Reading a nanobody interface with universal stress protein F

The starting design is a nanobody that rests its CDR2 and CDR3 loops, along with some framework, against a helix, neighbouring strands and loops of universal stress protein F from Pseudomonadota.

The target sequence is: MFSKIMVPVDLVHKDTLSKALDVAGDMAKRHGASIDVVSVGGELPGQLGHTPQEFGDRLQGFADELRDKYGVTVKADPLMAHDPAVETNSELMKAIEKTGADLVIMASHKPGFLEHIFSSHGGYIAQHAQCSVFVVR

The starting nanobody sequence is: DVQLVESGGGVVQPGGSLRLSCVASGYSLSGGAAGWYRQAPGKEREKVAHIRSDGDTNYADSAKGRFTISRDESKNTVYLQMNSLRPEDTAAYYCRAWFDRIGKAYWGQGTLVTVSS

Predicted starting complex, target first:
Amino acid sequence: MFSKIMVPVDLVHKDTLSKALDVAGDMAKRHGASIDVVSVGGELPGQLGHTPQEFGDRLQGFADELRDKYGVTVKADPLMAHDPAVETNSELMKAIEKTGADLVIMASHKPGFLEHIFSSHGGYIAQHAQCSVFVVR
Amino acid sequence: DVQLVESGGGVVQPGGSLRLSCVASGYSLSGGAAGWYRQAPGKEREKVAHIRSDGDTNYADSAKGRFTISRDESKNTVYLQMNSLRPEDTAAYYCRAWFDRIGKAYWGQGTLVTVSS
């Protein structure tokens, strides 16, 4: 059914991803699929807080943890944007094309910010992607 | 203008083989990604195979072991080699390519594959 699962991750808020990652791990094992973890980092002139190499290394470490935890193939895809607040949705849509994902599994947060769920990344991707999207709450 | 043109479809007996080609024009496939999708009558379009610029591939379960996706950047072409064809492989086959430099994906017009005796 599925062969490539994309999981957008926010490395700053890793504690909010555990349920979505468990779903992704279970789905990957069930279908013999691999996982691509995708994270969009900021790269603004004069505002760069982290190097692309540092960001990529952190994401690769996270992918290695997931591979070890779930026993499935996990690939890291760090994406860099000039303004992540503006560009994350478009970068995630491009990542779907790049990875060939047939399933996107996203976490959705509700702590006091419920009005943003479907205007957020999960809602945007579910409305515009050409593949299946599973939003985990 | 970016254009994707598929060819290689046709009528073939069960167990036969076909090679689909998707020639891109207007922009290079270099650095991008491409895939083959199919749609049978009354069914939703589904991914068959996908290839990244680094050579990483993924296949639908129905295609694994029978179909091979490849690309030739010198010819700006993506291929789908289809072996051991079955009647359930009968569909319109579409090329879709993402062009990194434009940041957009395009569909081809499709090529029909019919597997029947």

Every structure and binding change here comes from computation, with nothing measured at the bench. Residues are numbered sequentially along each chain, not by an antibody scheme.

In CDR2, the binder's Arg52, Asp54 and Asp56 face a charged patch that includes the target's Lys4, Asp36 and Lys75. The binder's His50 meets the end of a target helix, and CDR3 lies against that helix's Lys94 and Glu97. Each round makes one or more swaps in the best design so far, called the reference.

We begin with p.Asn58Phe/p.Arg96Pro. Asn58 in CDR2 hydrogen-bonds to the target's Ser3 and Thr99 backbone and leans on its Lys4, while Arg96 in CDR3 forms a salt bridge with target Glu97. What is the expected outcome? Probably much weaker binding. The variant has no reliable placement on the target. Phenylalanine cannot make asparagine's hydrogen bonds, and proline removes a charge while constraining the backbone, so either could be responsible.

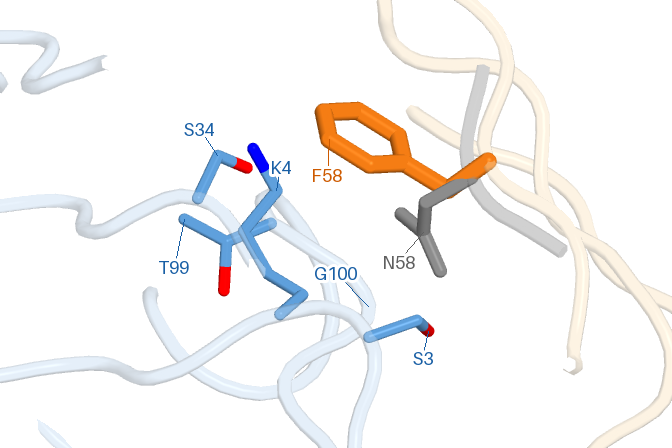
The p.Asn58Phe swap overlaid on the reference pose near target Ser3, Lys4 and Thr99, with the old side chain gray, the new one orange and target residues blue. Throughout, dashed lines are the polar contacts of just the one model drawn; the text goes by what most predictions agree on, which may be fewer bonds.

The swap p.Tyr59His changes a CDR2 residue that hydrogen-bonds to target Ser3 through its own backbone. Does the variant bind less well than the reference? No, it is predicted to bind about as well, and the reference stays. His59 only grazes Ser3, which suggests that neither the tyrosine ring nor that bond is decisive.

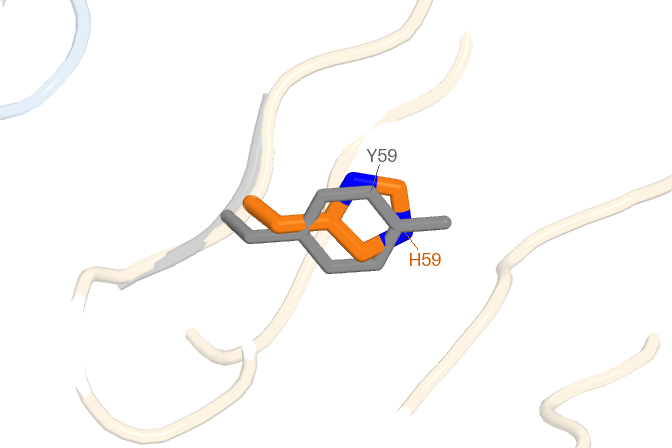
The p.Tyr59His swap, with no target residue near enough to be drawn.

Now take p.Arg52Gln/p.Asp100Gln. Arg52 in CDR2 forms salt bridges with the target's Asp36 and Asp77, but it also lies near the target's positive Lys75 and presses against its Lys98. The binder's Asp100, in CDR3, has no lasting contact. Is binding up, down or flat? Up, by prediction, and both swaps enter the reference.

Gln52 hydrogen-bonds to the target's Asp36, Lys75 and Thr99 backbone and rests against its Lys98 and Thr99. A neutral amide can partner both acids and bases, so it plausibly suits this mixed patch without arginine's repulsion. The gain comes even though binder Asp56 now sits near the like-charged target Asp36. Gln100 still makes no lasting contact, but the two swaps are not tested separately, so neither can claim the credit.

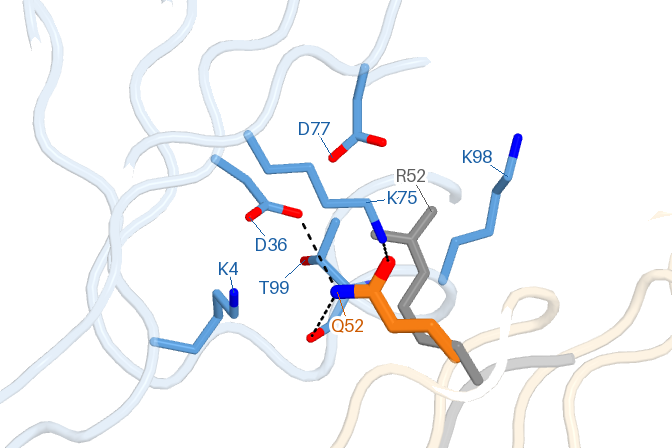
The p.Arg52Gln swap among target Asp36, Lys75, Asp77, Lys98 and Thr99.

In p.Asp56Thr/p.Ala105Gly, the residues replaced are CDR2's Asp56, which bridges to the target's Lys4 and Lys75 near its Asp36, and CDR3's Ala105, which touches target Glu97. Does this variant bind more tightly than the reference? No, it is modelled as binding less tightly. Thr56 merely brushes Lys75, and Gly105 holds no steady contact. The lost salt bridges are a likely cause, though the missing alanine methyl may also count.

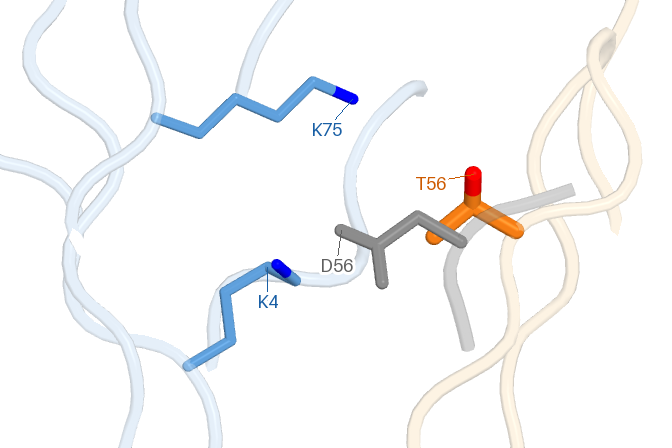
The p.Asp56Thr swap beside target Lys4 and Lys75.

The pair p.Asn58Asp/p.Tyr59Leu alters CDR2 neighbours that both hydrogen-bond to target Ser3, with Asn58 also reaching the target's Lys4 and Thr99 backbone. What is the verdict? Strongly unfavourable, with far weaker predicted binding.

Asp58 keeps the Ser3 and Lys4 contacts but loses the Thr99 bond, and Leu59 scarcely reaches Ser3. Further off, binder His50 loses its bonds to the backbone of target Glu97 and Gly100, and binder Asp61 its bond to target Met1. Aspartate lacks asparagine's hydrogen-bond donor, which may unsettle this network, although the leucine could contribute.

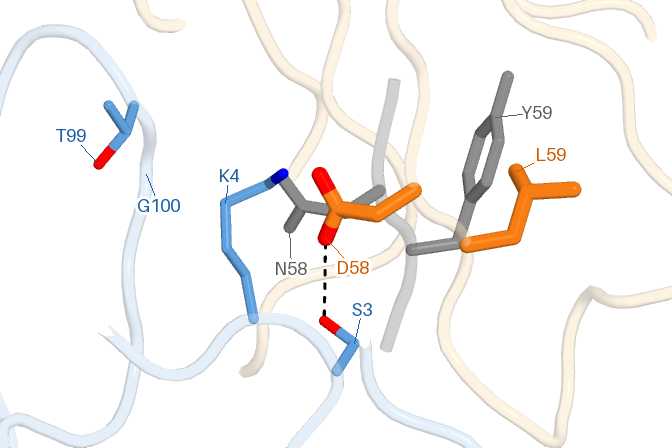
The p.Asn58Asp/p.Tyr59Leu swaps with target Ser3, Lys4, Thr99 and Gly100.

Also in CDR2 is p.His50Leu/p.Gln52Asp. His50 hydrogen-bonds to the backbone of target Glu97 and Gly100 and nestles against target Thr99 and Gly100. Gln52 bonds to the target's Asp36, Lys75 and Thr99. Should we be hopeful or worried? Worried, as binding is predicted to worsen greatly. No dependable bound arrangement emerges. Leucine cannot supply histidine's bonds, and aspartate brings negative charge toward Asp36, but this round cannot separate those effects.

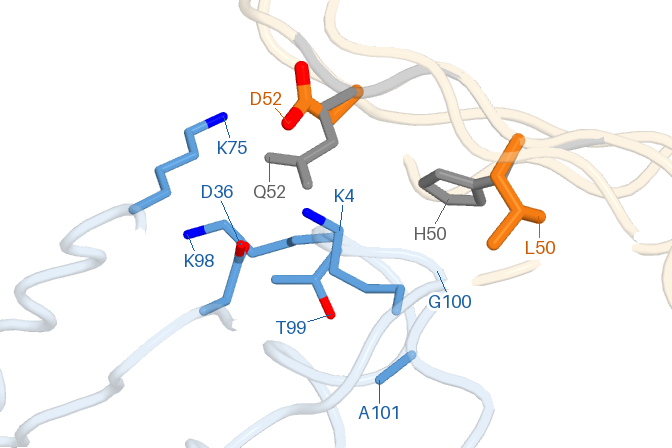
The p.His50Leu/p.Gln52Asp swaps overlaid on the reference pose near target Asp36, Lys75, Thr99 and Gly100.

With p.Gln52Trp/p.Gly103Glu, the same hydrogen-bonding glutamine changes alongside a CDR3 glycine that lightly touches target Lys94. What outcome should we expect? Probably a large loss of binding. The variant cannot be placed with confidence, so there are no new contacts to explain it. Tryptophan may be too bulky for the polar site, or the loop may need glycine's flexibility.

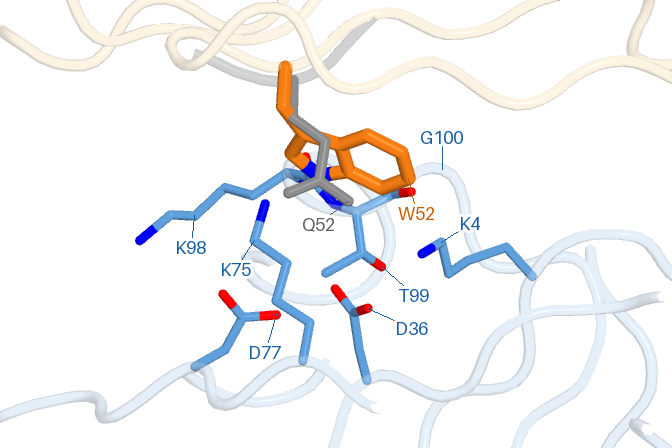
The p.Gln52Trp swap overlaid on the reference pose near target Asp36, Lys75, Lys98 and Thr99.

The single swap p.His50Asn puts a smaller polar group in place of the CDR2 ring that bonds to the backbone of target Glu97 and Gly100. Does it bind less well than the reference? Yes, far less well in the prediction, and its position on the target is uncertain. Asparagine can form hydrogen bonds, so histidine's reach and shape probably matter too.

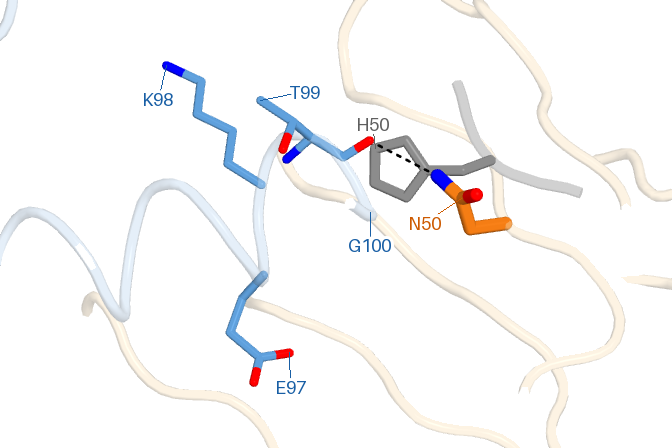
The p.His50Asn swap with target Glu97, Lys98, Thr99 and Gly100.

On its own, p.His50Leu offers a hydrophobic side chain to the helix end where His50 bonds and packs. Does binding go up, go down or stay flat? Computed binding goes sharply down, with no trustworthy pose. Nonpolar bulk apparently cannot replace the bonded ring. This swap is also enough to account for the earlier p.His50Leu/p.Gln52Asp result, which therefore says little about Asp52.

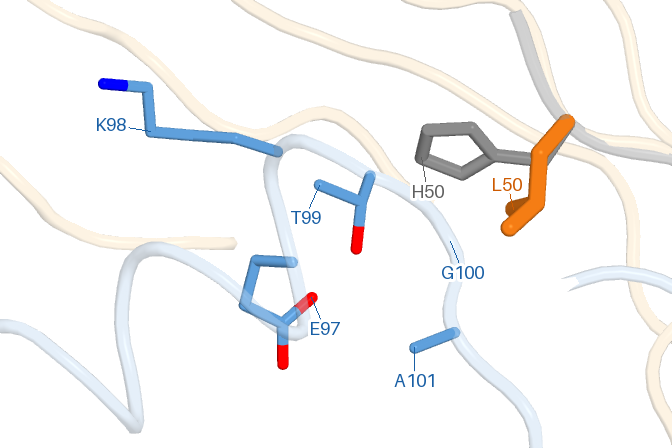
The p.His50Leu swap overlaid on the reference pose near target Glu97, Thr99 and Gly100.

In p.Asp54Glu/p.Arg96Tyr, both original residues form salt bridges, CDR2's Asp54 with target Lys75 and CDR3's Arg96 with target Glu97. Does the variant hold the target more tightly? No, it is expected to hold far less tightly, and no convincing complex forms. Glutamate keeps its charge whereas tyrosine does not, making position 96 the likelier cause. That fits the proline round, but Arg96 is changed alone in neither.

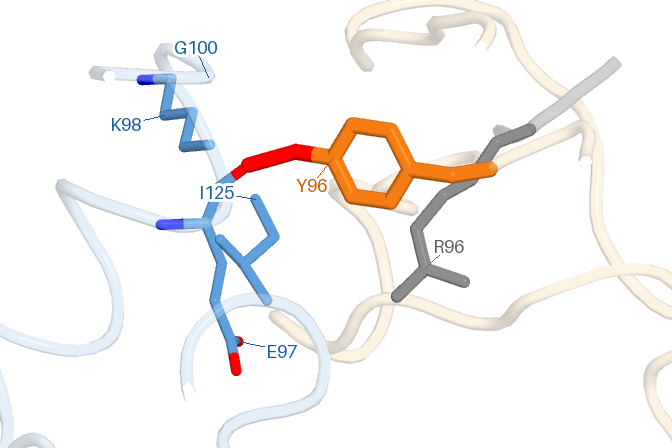
The p.Arg96Tyr swap with target Glu97, Lys98, Gly100 and Ile125.

Consider p.His50Phe/p.Asp54Leu in CDR2, where His50 bonds to the target's backbone and Asp54 pairs with its Lys75. What is the verdict here? Unfavourable, with much weaker modelled binding and no settled pose. Phenylalanine offers a ring without histidine's nitrogens, and leucine cannot form a salt bridge. Either loss could explain the result.

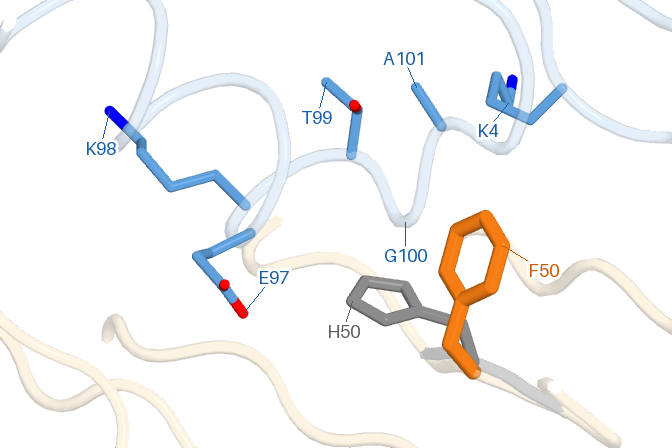
The p.His50Phe swap overlaid on the reference pose near target Glu97, Thr99 and Gly100.

The swap p.Asp56Gly acts on the CDR2 aspartate that pairs with the target's Lys4 and Lys75 while lying near its acidic Asp36. Is that cause for hope or concern? Concern, since binding is predicted to weaken. Gly56 makes no lasting contact, binder Gln52 loses its bonds to Asp36 and Lys75, and binder Asp54 loses its bridge to Lys75. Asp56 seems to steady its neighbours as well as supplying charge.

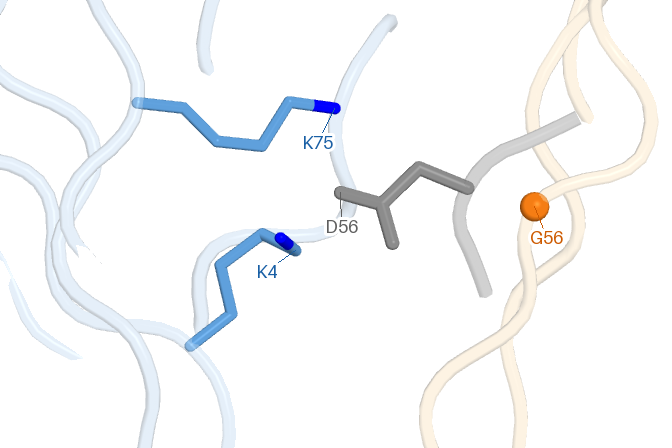
The p.Asp56Gly swap beside target Lys4 and Lys75.

In CDR3, p.Trp98Tyr exchanges the aromatic residue that lies against the target helix at Lys94, Glu97 and Lys98. What is the expected effect? Probably improved binding, and Tyr98 joins the reference. It lies against the same residues, so the contacts do not explain the gain. A smaller ring with a hydroxyl may simply suit this charged surface better.

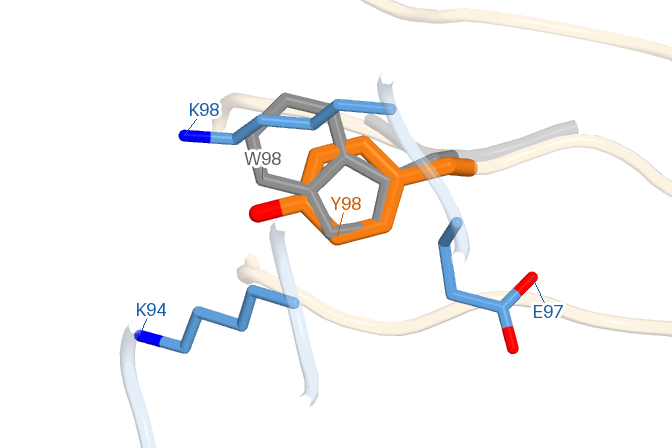
The p.Trp98Tyr swap against target Lys94, Glu97 and Lys98.

With p.Gln52Glu, the CDR2 amide that bonds to the target's Asp36, Lys75 and Thr99 backbone becomes an acid of similar shape. Does this bind less well than the reference? Yes, less well, according to the prediction. Glu52 gains a salt bridge with Lys75 and touches target Lys98 and Thr99, while binder His50 adds a bond to the Lys98 backbone. However, glutamine's bonds to Asp36 and Thr99 are gone, and like charges now meet at Asp36. As with arginine, a charge here seems to attract one neighbour while repelling another.

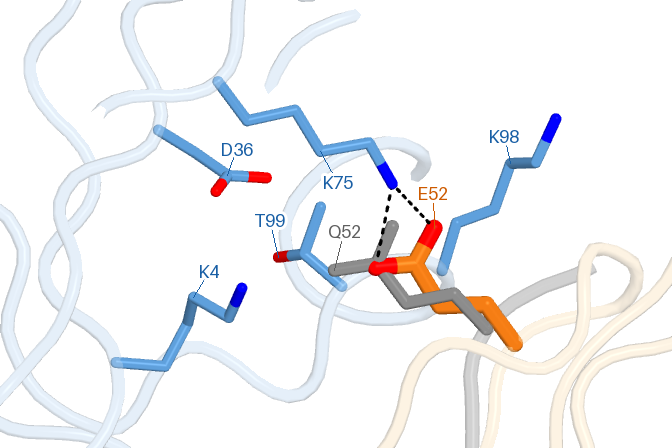
The p.Gln52Glu swap among target Asp36, Lys75, Lys98 and Thr99.

The swap p.Ala105Tyr enlarges a small CDR3 residue that rests on target Glu97. Up, down or flat? Predicted binding is down, by a wide margin. Tyr105 touches the target's Lys94 and Glu97 and hydrogen-bonds to the Lys94 backbone, but binder Tyr98 loses its contact with Glu97. The rings may compete for space, a reminder that added contacts need not improve an interface.

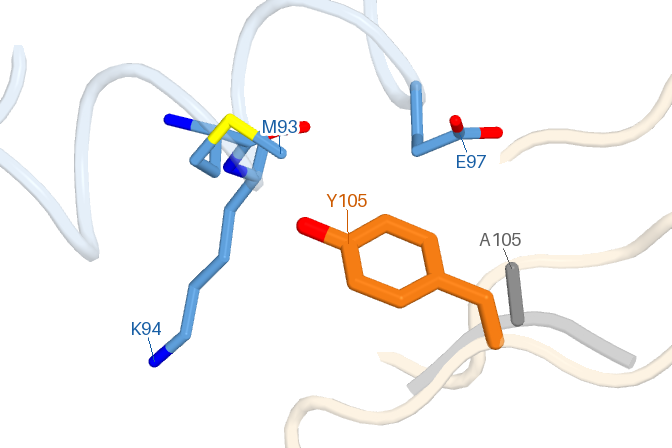
The p.Ala105Tyr swap with target Met93, Lys94 and Glu97.

In p.Asn58Asp/p.Tyr98Lys, CDR2's Asn58 starts out touching the target's Ser3, Lys4 and Thr99, and CDR3's Tyr98 its Lys94, Glu97 and Lys98. Does the variant bind more tightly than the reference? No, it is computed to bind far less tightly, without a credible pose. The new lysine could be repelled by the helix's lysines, and Asp58 again lacks a donor, but their shares are unknown.

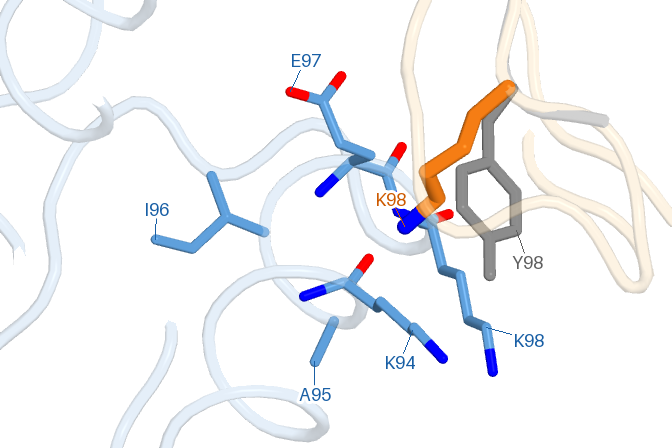
The p.Tyr98Lys swap overlaid on the reference pose near target Lys94, Glu97 and Lys98.

The best design overall carries p.Arg52Gln/p.Trp98Tyr/p.Asp100Gln. It is predicted to bind far better than the start, with moderate confidence in the modelled interface.

Its sequence is: DVQLVESGGGVVQPGGSLRLSCVASGYSLSGGAAGWYRQAPGKEREKVAHIQSDGDTNYADSAKGRFTISRDESKNTVYLQMNSLRPEDTAAYYCRAYFQRIGKAYWGQGTLVTVSS

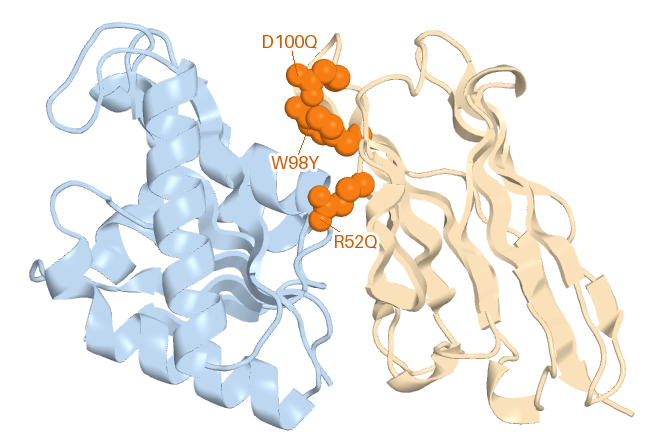
The whole final complex, with the target pale blue, the binder pale orange and the side chains changed by p.Arg52Gln/p.Trp98Tyr/p.Asp100Gln as orange spheres.

For this target, the predictions favour a polar CDR2. Histidine at binder position 50 bonds to the backbone at the helix end, and neither asparagine nor leucine can stand in for it. Neutral glutamine at 52 suits the mixed charges of target Asp36 and Lys75, while aspartate at 56 pairs with target Lys4 and Lys75. The binder's Asp54, Asn58 and Arg96 also look worth keeping, though that evidence comes from paired swaps. Position 59 tolerates histidine.

Against the helix, the predictions favour tyrosine over tryptophan at binder position 98, with a small alanine at 105 beside it. Framework contacts, including Lys47 with target Asp102 and Tyr37 and Trp107 with target Gln130, extend the interface but remain untested. The predictions argue against a charge at 52, a bulky ring at 105, removing the acid at 56 and, above all, replacing His50.